Fitting a nanobody to an I36 peptidase inhibitor

The starting design is a 124-residue nanobody modelled against a peptidase inhibitor family I36 sequence from Kibdelosporangium aridum. All structures and binding effects here come from computation, not measurement.

Target: MAALGTAAVIFTGTAAAADADTAGRASGGVNPRTGGILADYNGRIIDLSQGWAGATVCMEQDDASVRCYDDVAEYRAAEKVSGLDSQPGTLDLSDCKDGYFCIWDNMGWVGYLHGWRAPGNKELADYGLRDRANGVANKRDKEGRLVDFRTFMRDPVLKVPAGHGDPDLGSRDDYPGGGHWRDKADKVELD

Starting design: QVQLVESGGGLVQAGGSLRLSCAASRRLDSIIFVAWFRQAPGKEREFVAKIRWYNGSTTYGDSVKGRFTISRDNAEYLVYLQMDSLKPEDTAVYYCAATHNFYKTLKPEDYEYWGQGTQVTVSS

The two are predicted to dock like this:
């Protein structure tokens, strides 16, 4: 029974080429051909910049590797995440673990989730998340920032202090020049 | 920017009831908590109640548990404080406040947006 989801992946010669691109490389590293972040998903290494191959949750691990999961239920069980404020089968603010900075691609703490614990600059394109940030939460103890790259002006920055979050960046209408922060961020900066 | 406007304050006899309203000038969908604080003459501003905007869960200060109820109207971006069994010690200016902070929510410095306040006076 080989055809699950793999029909789309196997369907393209890219699936075979993607395996060759990532063969022997460590999760959490960078694919030298694409610049994308490598993650461990269902026993294989995937390149997040090329799509998440059916995963919906990807979390940086203590050892700097990145692990991805099919869905929120698998993630909660594997990483022992309490869902006290969450509905079964949906993401929630509690799905951002203590010590993490998290981004969701849909409002209300739902959709694709990625969490980071290590400081530094995170280019969202390398994670397949450019222009997709719609929810944010900072459970780290230092400031994080969303940065939008703009031509012909300074890059707008949204500060997200420790312990702060925003479930709907589309309601955040303090974006420079008008509009809102939905689907704007290109980079996350973590102190 | 969120602007908050309180209304519904006034003079009421001990044992009576009063309902305060807080109207937001903008959508509250990006806000984590809305809270009521109060300040009696000569005292520090104190936490009364808070509500998580997303799911409606509530927390109360010890001095008001069982007597006050915080609630919300999502569609109209309103927050209410129903105050029952009022005592003279409830006399204060009541403030509506809002924050993006999900860790620290019980002190005035944890809140980023504030209304101007509404006076509640409970006569004995």
């Amino acid at each position: 029974m080989a055809a699950l989801g793999t029909a789309a992946v196997i369907f393209t010669g890219t699936a075979a080429a993607a395996d060759a691109d990532t063969a022997g490389r460590a999760s959490g590293g960078v694919n030298p051909r694409t610049g994308g972040i490598l993650a461990d998903y269902n026993g294989r290494i995937i390149d997040l910049s090329q799509g998440w191959a059916g995963a919906t949750v990807c979390m940086e691990q203590d050892d700097a590797s990145v692990r991805c999961y099919d869905d929120v239920a698998e993630y909660r069980a594997a990483e022992k995440v309490s869902g006290l404020d969450s509905q079964p089968g949906t993401l929630d603010l509690s799905d951002c673990k203590d010590g993490y900075f998290c981004i969701w691609d849909n409002m209300g703490w739902v959709g694709y989730l990625h969490g980071w614990r290590a400081p530094g600059n995170k280019e969202l394109a390398d994670y397949g998340l450019r222009d997709r940030a719609n929810g944010v939460a900072n459970k780290r103890d230092k400031e994080g920032r969303l940065v939008d790259f703009r031509t012909f002006m300074r890059d707008p920055v949204l500060k997200v202090p420790a312990g702060h979050g925003d479930p709907d960046l589309g309601s955040r209408d303090d974006y420079p020049g008008g509009g809102h922060w939905r689907d704007k961020a290109d980079k996350v900066e973590l102190d | 920017q969120v602007q908050l406007v309180e209304s519904g304050g006034g003079l009421v006899q001990a044992g009576g009831s009063l309902r305060l309203s807080c109207a937001a000038s903008r959508r509250l969908d990006s806000i984590i908590f809305v809270a009521w604080f109060r300040q009696a003459p000569g005292k520090e501003r104190e936490f009364v109640a808070k509500i998580r905007w997303y799911n409606g869960s509530t927390t109360y200060g010890d001095s008001v548990k069982g007597r006050f109820t915080i609630s919300r109207d999502n569609a109209e971006y309103l927050v209410y404080l129903q105050m029952d069994s009022l005592k003279p010690e409830d006399t204060a200016v009541y403030y509506c406040a809002a924050t993006h902070n999900f860790y620290k929510t019980l002190k005035p410095e944890d809140y980023e947006y504030w209304g101007q306040g509404t006076q509640v006076t409970v006569s004995s």

Numbering runs sequentially along each chain, not by an antibody scheme. In the binder's CDR3 loop, H100 and F102 form backbone hydrogen bonds with target G165 and G163, respectively. In CDR1, I32 rests against target W109 and P167, while R26 and R27 form salt bridges with target D173 and D168. Each step mutates the reference, meaning the best design so far.

Problem: Is the F102I variant predicted to bind better than the reference, worse, or the same?

Solution: About the same, so the reference stands. Isoleucine keeps the backbone bond and touches the same target residues, including L93, K139 and H164, suggesting that an aromatic ring is optional here.

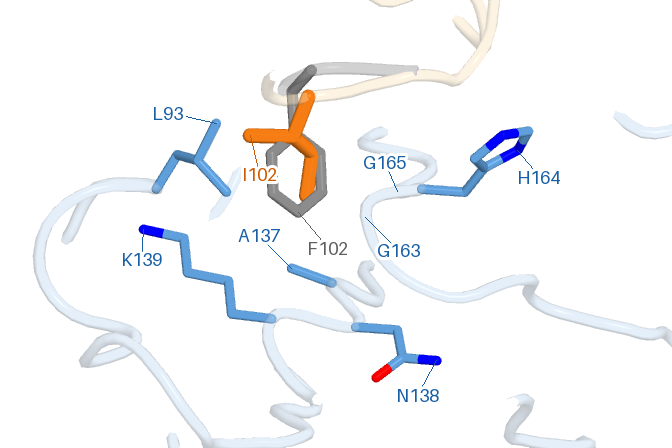
F102I near target L93, K139 and H164, with the old side chain gray, the new one orange and target residues blue. Throughout, dashed lines are the polar contacts of just the one model drawn; some don't hold up in repeat predictions, and the text doesn't count them.

Problem: What does F102Y do to predicted affinity?

Solution: It lowers it sharply. No reliable pose emerges, so any explanation is tentative: the added hydroxyl may fit poorly where phenylalanine meets target L93 and A137.

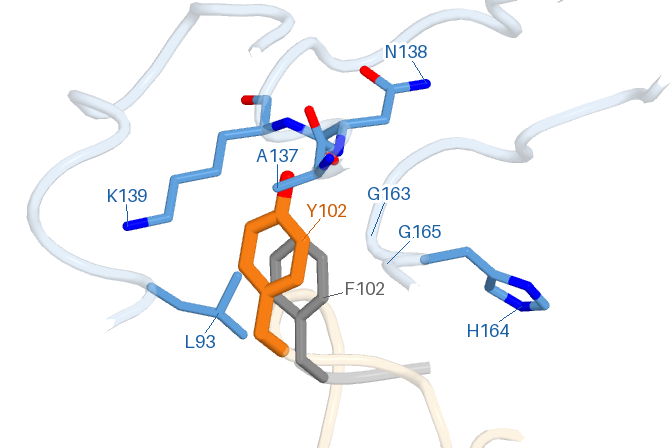
F102Y among target L93, A137, K139 and H164.

Problem: Give a verdict on S30D: is modelled binding tighter, looser, or the same?

Solution: Much looser. Serine lies against target S171, whereas the variant cannot be placed with confidence. Its added negative charge may be unwelcome near target D168.

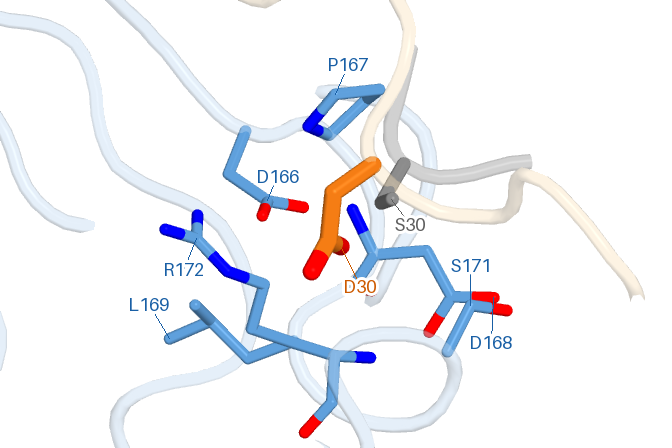
S30D laid onto the earlier pose, near target D166, D168 and S171.

Problem: Would you expect I31F to loosen the binder's hold?

Solution: No, it is predicted to tighten it, and I31F enters the reference. Isoleucine has no steady contact, and phenylalanine only grazes target P167, but the pose shifts. Binder R52 gains a salt bridge to target D92, and binder R26 meets target S171 while nearing the like-charged R172. Binder S30, I32 and H100 lose some packing. The benefit may therefore be indirect.

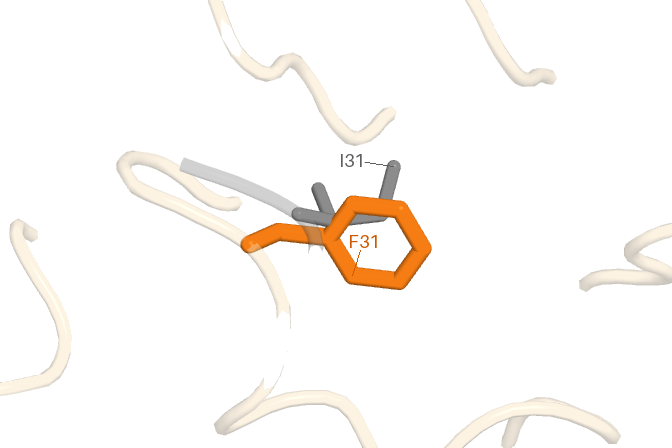
I31F, with no target residue close enough to draw.

Problem: Judge the F31R variant: does predicted binding drop?

Solution: Yes, steeply, and the pose becomes uncertain. Losing a faint touch on target P167 hardly explains this; perhaps a hydrophobic residue here supports the binder's own loop.

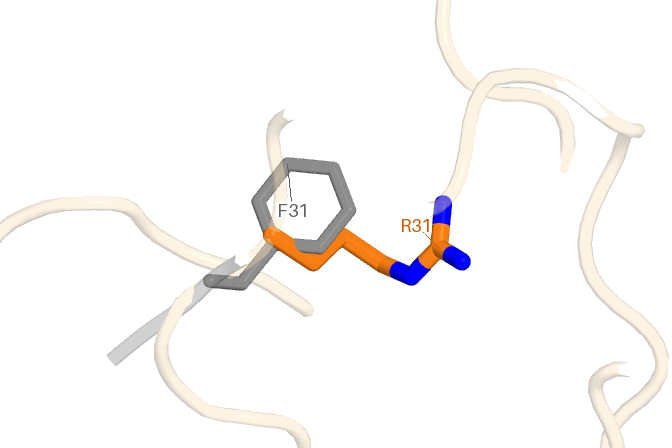
F31R, with no target residue within drawing range.

Problem: Does Y54R, in CDR2, compromise recognition of the target?

Solution: Yes, predicted recognition suffers badly. Tyrosine lies against target G108, W109 and P167. Arginine hydrogen-bonds to the G108 backbone and forms a salt bridge with target D92, but leaves P167, while binder R52 loses its own D92 bridge. The mutation seems to sacrifice ring packing merely to relocate a charge pair.

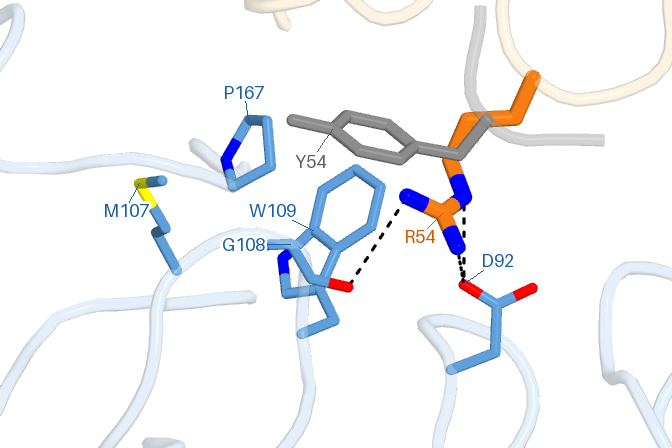
Y54R beside target D92, G108, W109 and P167.

Problem: With F31 in place, is F102Y better, worse, or the same for predicted binding?

Solution: Far worse. Tyrosine keeps the backbone bond to target G163 and adds a hydrogen bond to the backbone of target N138, but loses target L93 and G165. The polar gain apparently cannot repay the lost packing.

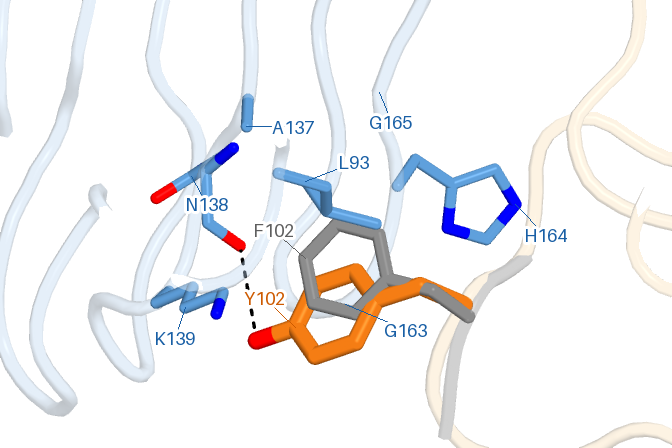
F102Y with target L93, N138, G163 and G165.

Problem: What does I32L do to computed affinity?

Solution: It lowers it greatly. Isoleucine now nestles against target L93, W109 and G165, while the leucine variant finds no convincing pose. Since both are hydrophobic and equal in size, branching probably matters.

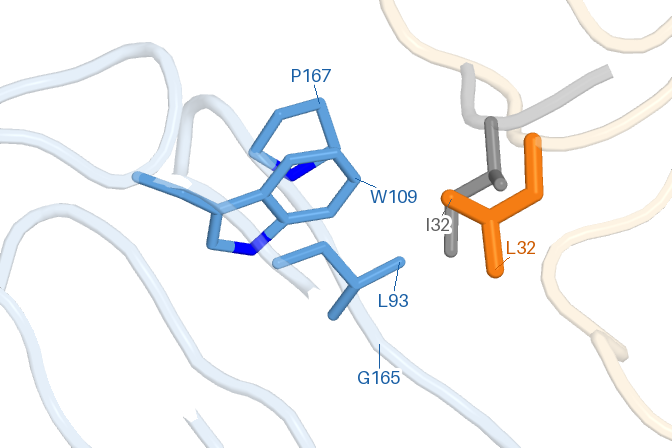
I32L near target L93, W109, G165 and P167.

Problem: What is your verdict on R52Y: tighter, looser, or the same?

Solution: Tighter, by prediction, and R52Y joins the reference. Arginine touches target L93 and forms a salt bridge with D92; tyrosine instead hydrogen-bonds to target D92 and W109. A hydroxyl on a rigid ring may suit these neighbours better than a flexible, charged chain.

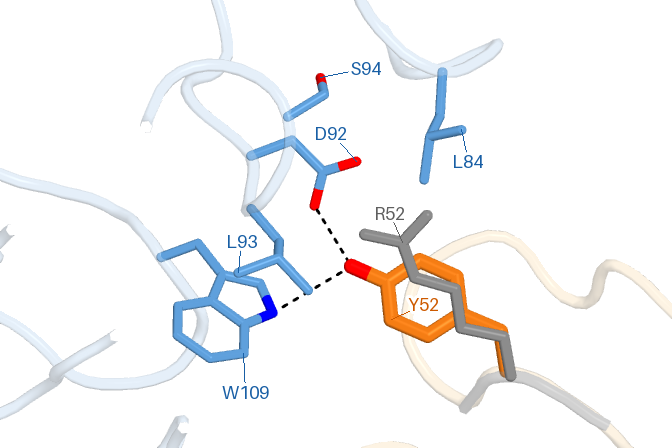
R52Y beside target D92, L93 and W109.

Problem: Would you expect S57D to loosen the hold?

Solution: No, the modelled hold is about unchanged, and the reference keeps serine. Serine has no lasting contact, and aspartate sits near the like-charged target D85 at little apparent cost.

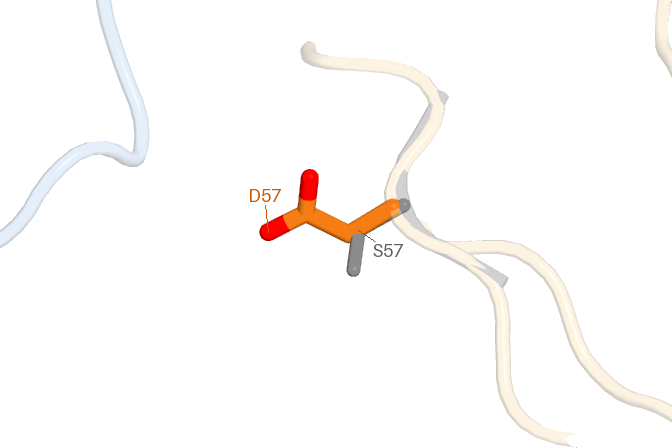
S57D, with no target residue near enough to show.

Problem: Judge I32W: does computed binding fall?

Solution: Yes, a long way. Isoleucine fits against target W109 and G165, but tryptophan yields no dependable pose, plausibly because it is too bulky.

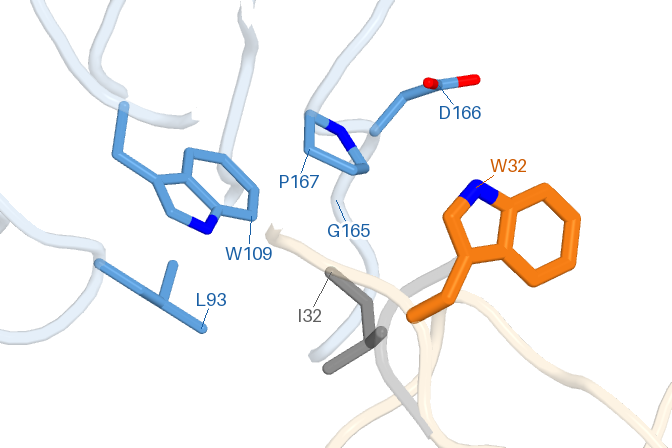
I32W laid onto the earlier pose, near target L93, W109 and G165.

Problem: Does I32K compromise predicted recognition?

Solution: Yes, severely, and the binder's placement is uncertain. Lysine would presumably bring a charge into the largely nonpolar spot beside target W109.

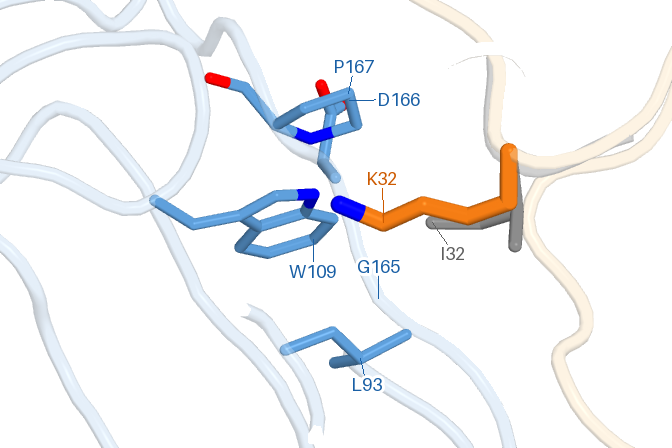
I32K overlaid on the earlier pose, beside target W109, G165 and P167.

Problem: Should S30N bind better than the reference, worse, or the same?

Solution: Worse, in the model. Serine now hydrogen-bonds to target S171, which asparagine only leans against. Binder Y52 also loses its hydrogen bonds, and binder I32 leaves target G165, suggesting that the larger residue disturbs the wider fit.

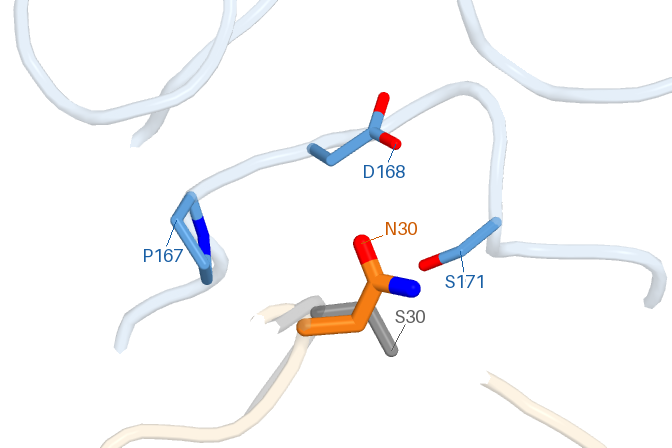
S30N near target P167, D168 and S171.

Problem: What does Y54H do to expected affinity?

Solution: It lowers it. Histidine retains target W109 and hydrogen-bonds to target D92, but gives up G108 and P167, while binder Y52 loses its bond to W109. As with arginine, reaching D92 seems a poor trade for tyrosine's packing.

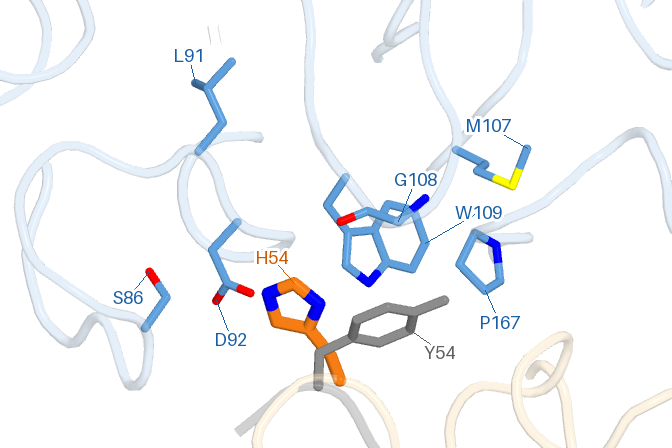
Y54H among target D92, G108, W109 and P167.

Problem: Give a verdict on N55Y: tighter, looser, or the same in the model?

Solution: Much looser. Asparagine just brushes target D85, whereas tyrosine settles against target P88. Binder H100 gains contact with target H164, but binder Y52 loses its bond to target D92. These changes do not clearly explain so large a decline.

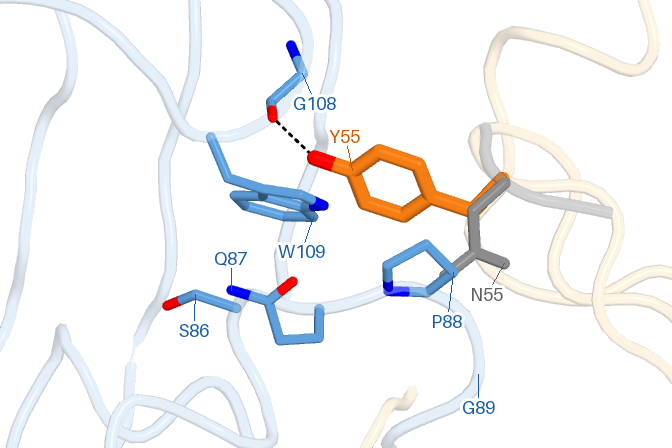
N55Y near target S86, Q87 and P88, with the old binder laid onto the new pose.

Problem: With F31 and Y52 present, would you expect F102I to loosen the hold?

Solution: No, the predicted hold tightens, and F102I enters the reference. Isoleucine sheds target A137 and G165 but keeps the remaining packing and the backbone bond, while binder Y103 gains a hydrogen bond to target D98. That bond may explain why a mutation that is neutral in the starting design helps here.

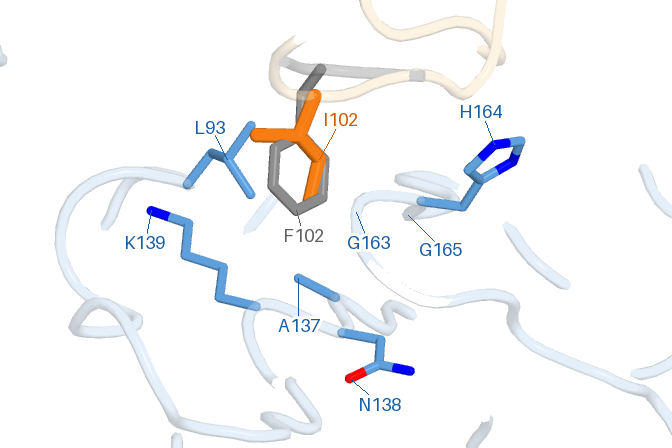
F102I among target L93, K139, G163 and H164.

Problem: Judge the I102G variant: does modelled binding drop?

Solution: Yes, dramatically, leaving no trustworthy pose. Glycine could still offer a backbone bond to target G163, so side-chain packing against target L93 and K139, or a stiffer backbone, probably matters.

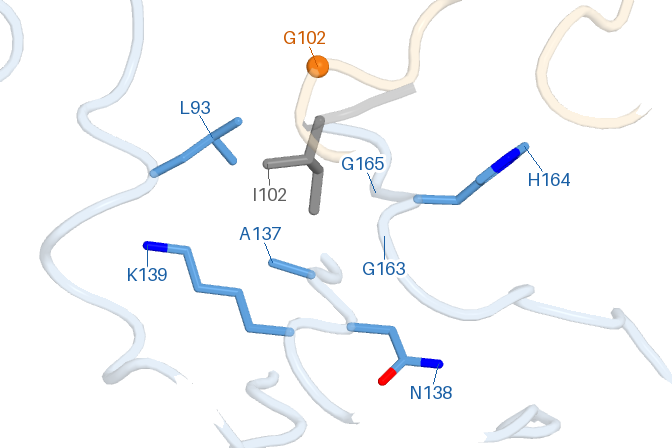
I102G near target L93, K139 and G163.

Problem: Does I32M compromise recognition?

Solution: Yes, computed recognition is far poorer. Methionine keeps target W109 but trades L93 and G165 for P167. Although CDR3 gains packing, binder R26 loses its bonds to target S171 and D173, and binder Y52 its bond to target D92. Isoleucine's shape may help align the whole interface.

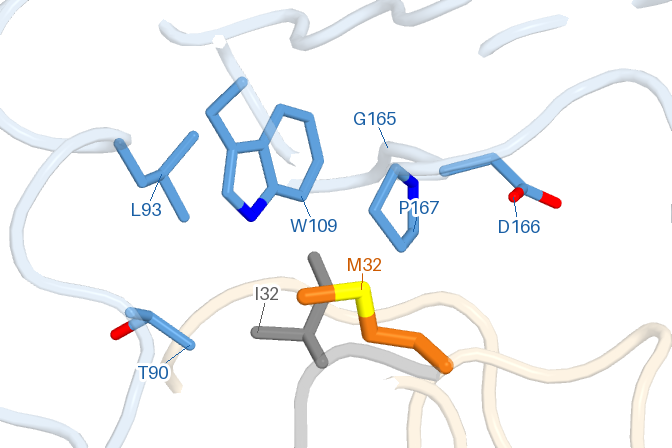
I32M beside target L93, W109, G165 and P167.

The best design carries I31F, R52Y and F102I. It is predicted to bind far better than the start, with a confidently modelled interface.

Final design: QVQLVESGGGLVQAGGSLRLSCAASRRLDSFIFVAWFRQAPGKEREFVAKIYWYNGSTTYGDSVKGRFTISRDNAEYLVYLQMDSLKPEDTAVYYCAATHNIYKTLKPEDYEYWGQGTQVTVSS

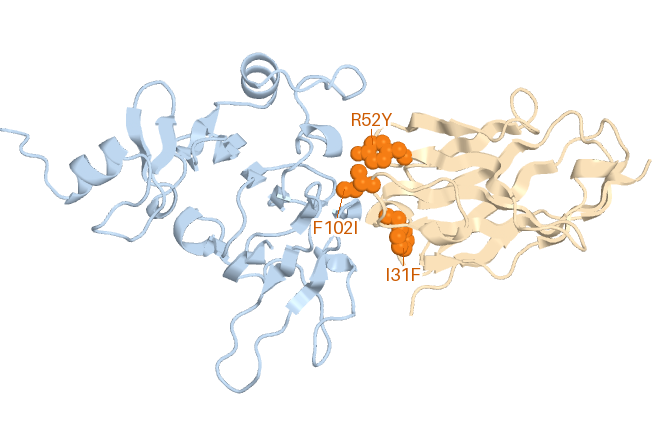
The final complex, with the target pale blue, the binder pale orange and side chains that differ from the start as orange spheres.

The predictions favor a binder with closely fitted hydrophobic side chains around target L93 and W109: isoleucine at binder position 32, and isoleucine at 102, where phenylalanine also serves. They favor tyrosine at 52 to hydrogen-bond with target D92 and W109, and tyrosine at 54 to cover target G108, W109 and P167. Phenylalanine is preferred at 31, probably for an indirect reason, and serine at 30. Around these, binder H100 and I102 bond to the target backbone, binder Y103 bonds to target D98, and binder R26 pairs with target D173.

In the binder, the predictions argue against every tested replacement at 32, tyrosine or glycine at 102, aspartate or asparagine at 30, arginine at 31, arginine or histidine at 54, and tyrosine at 55. On this surface, a new polar bond appears worth having only when the central packing survives.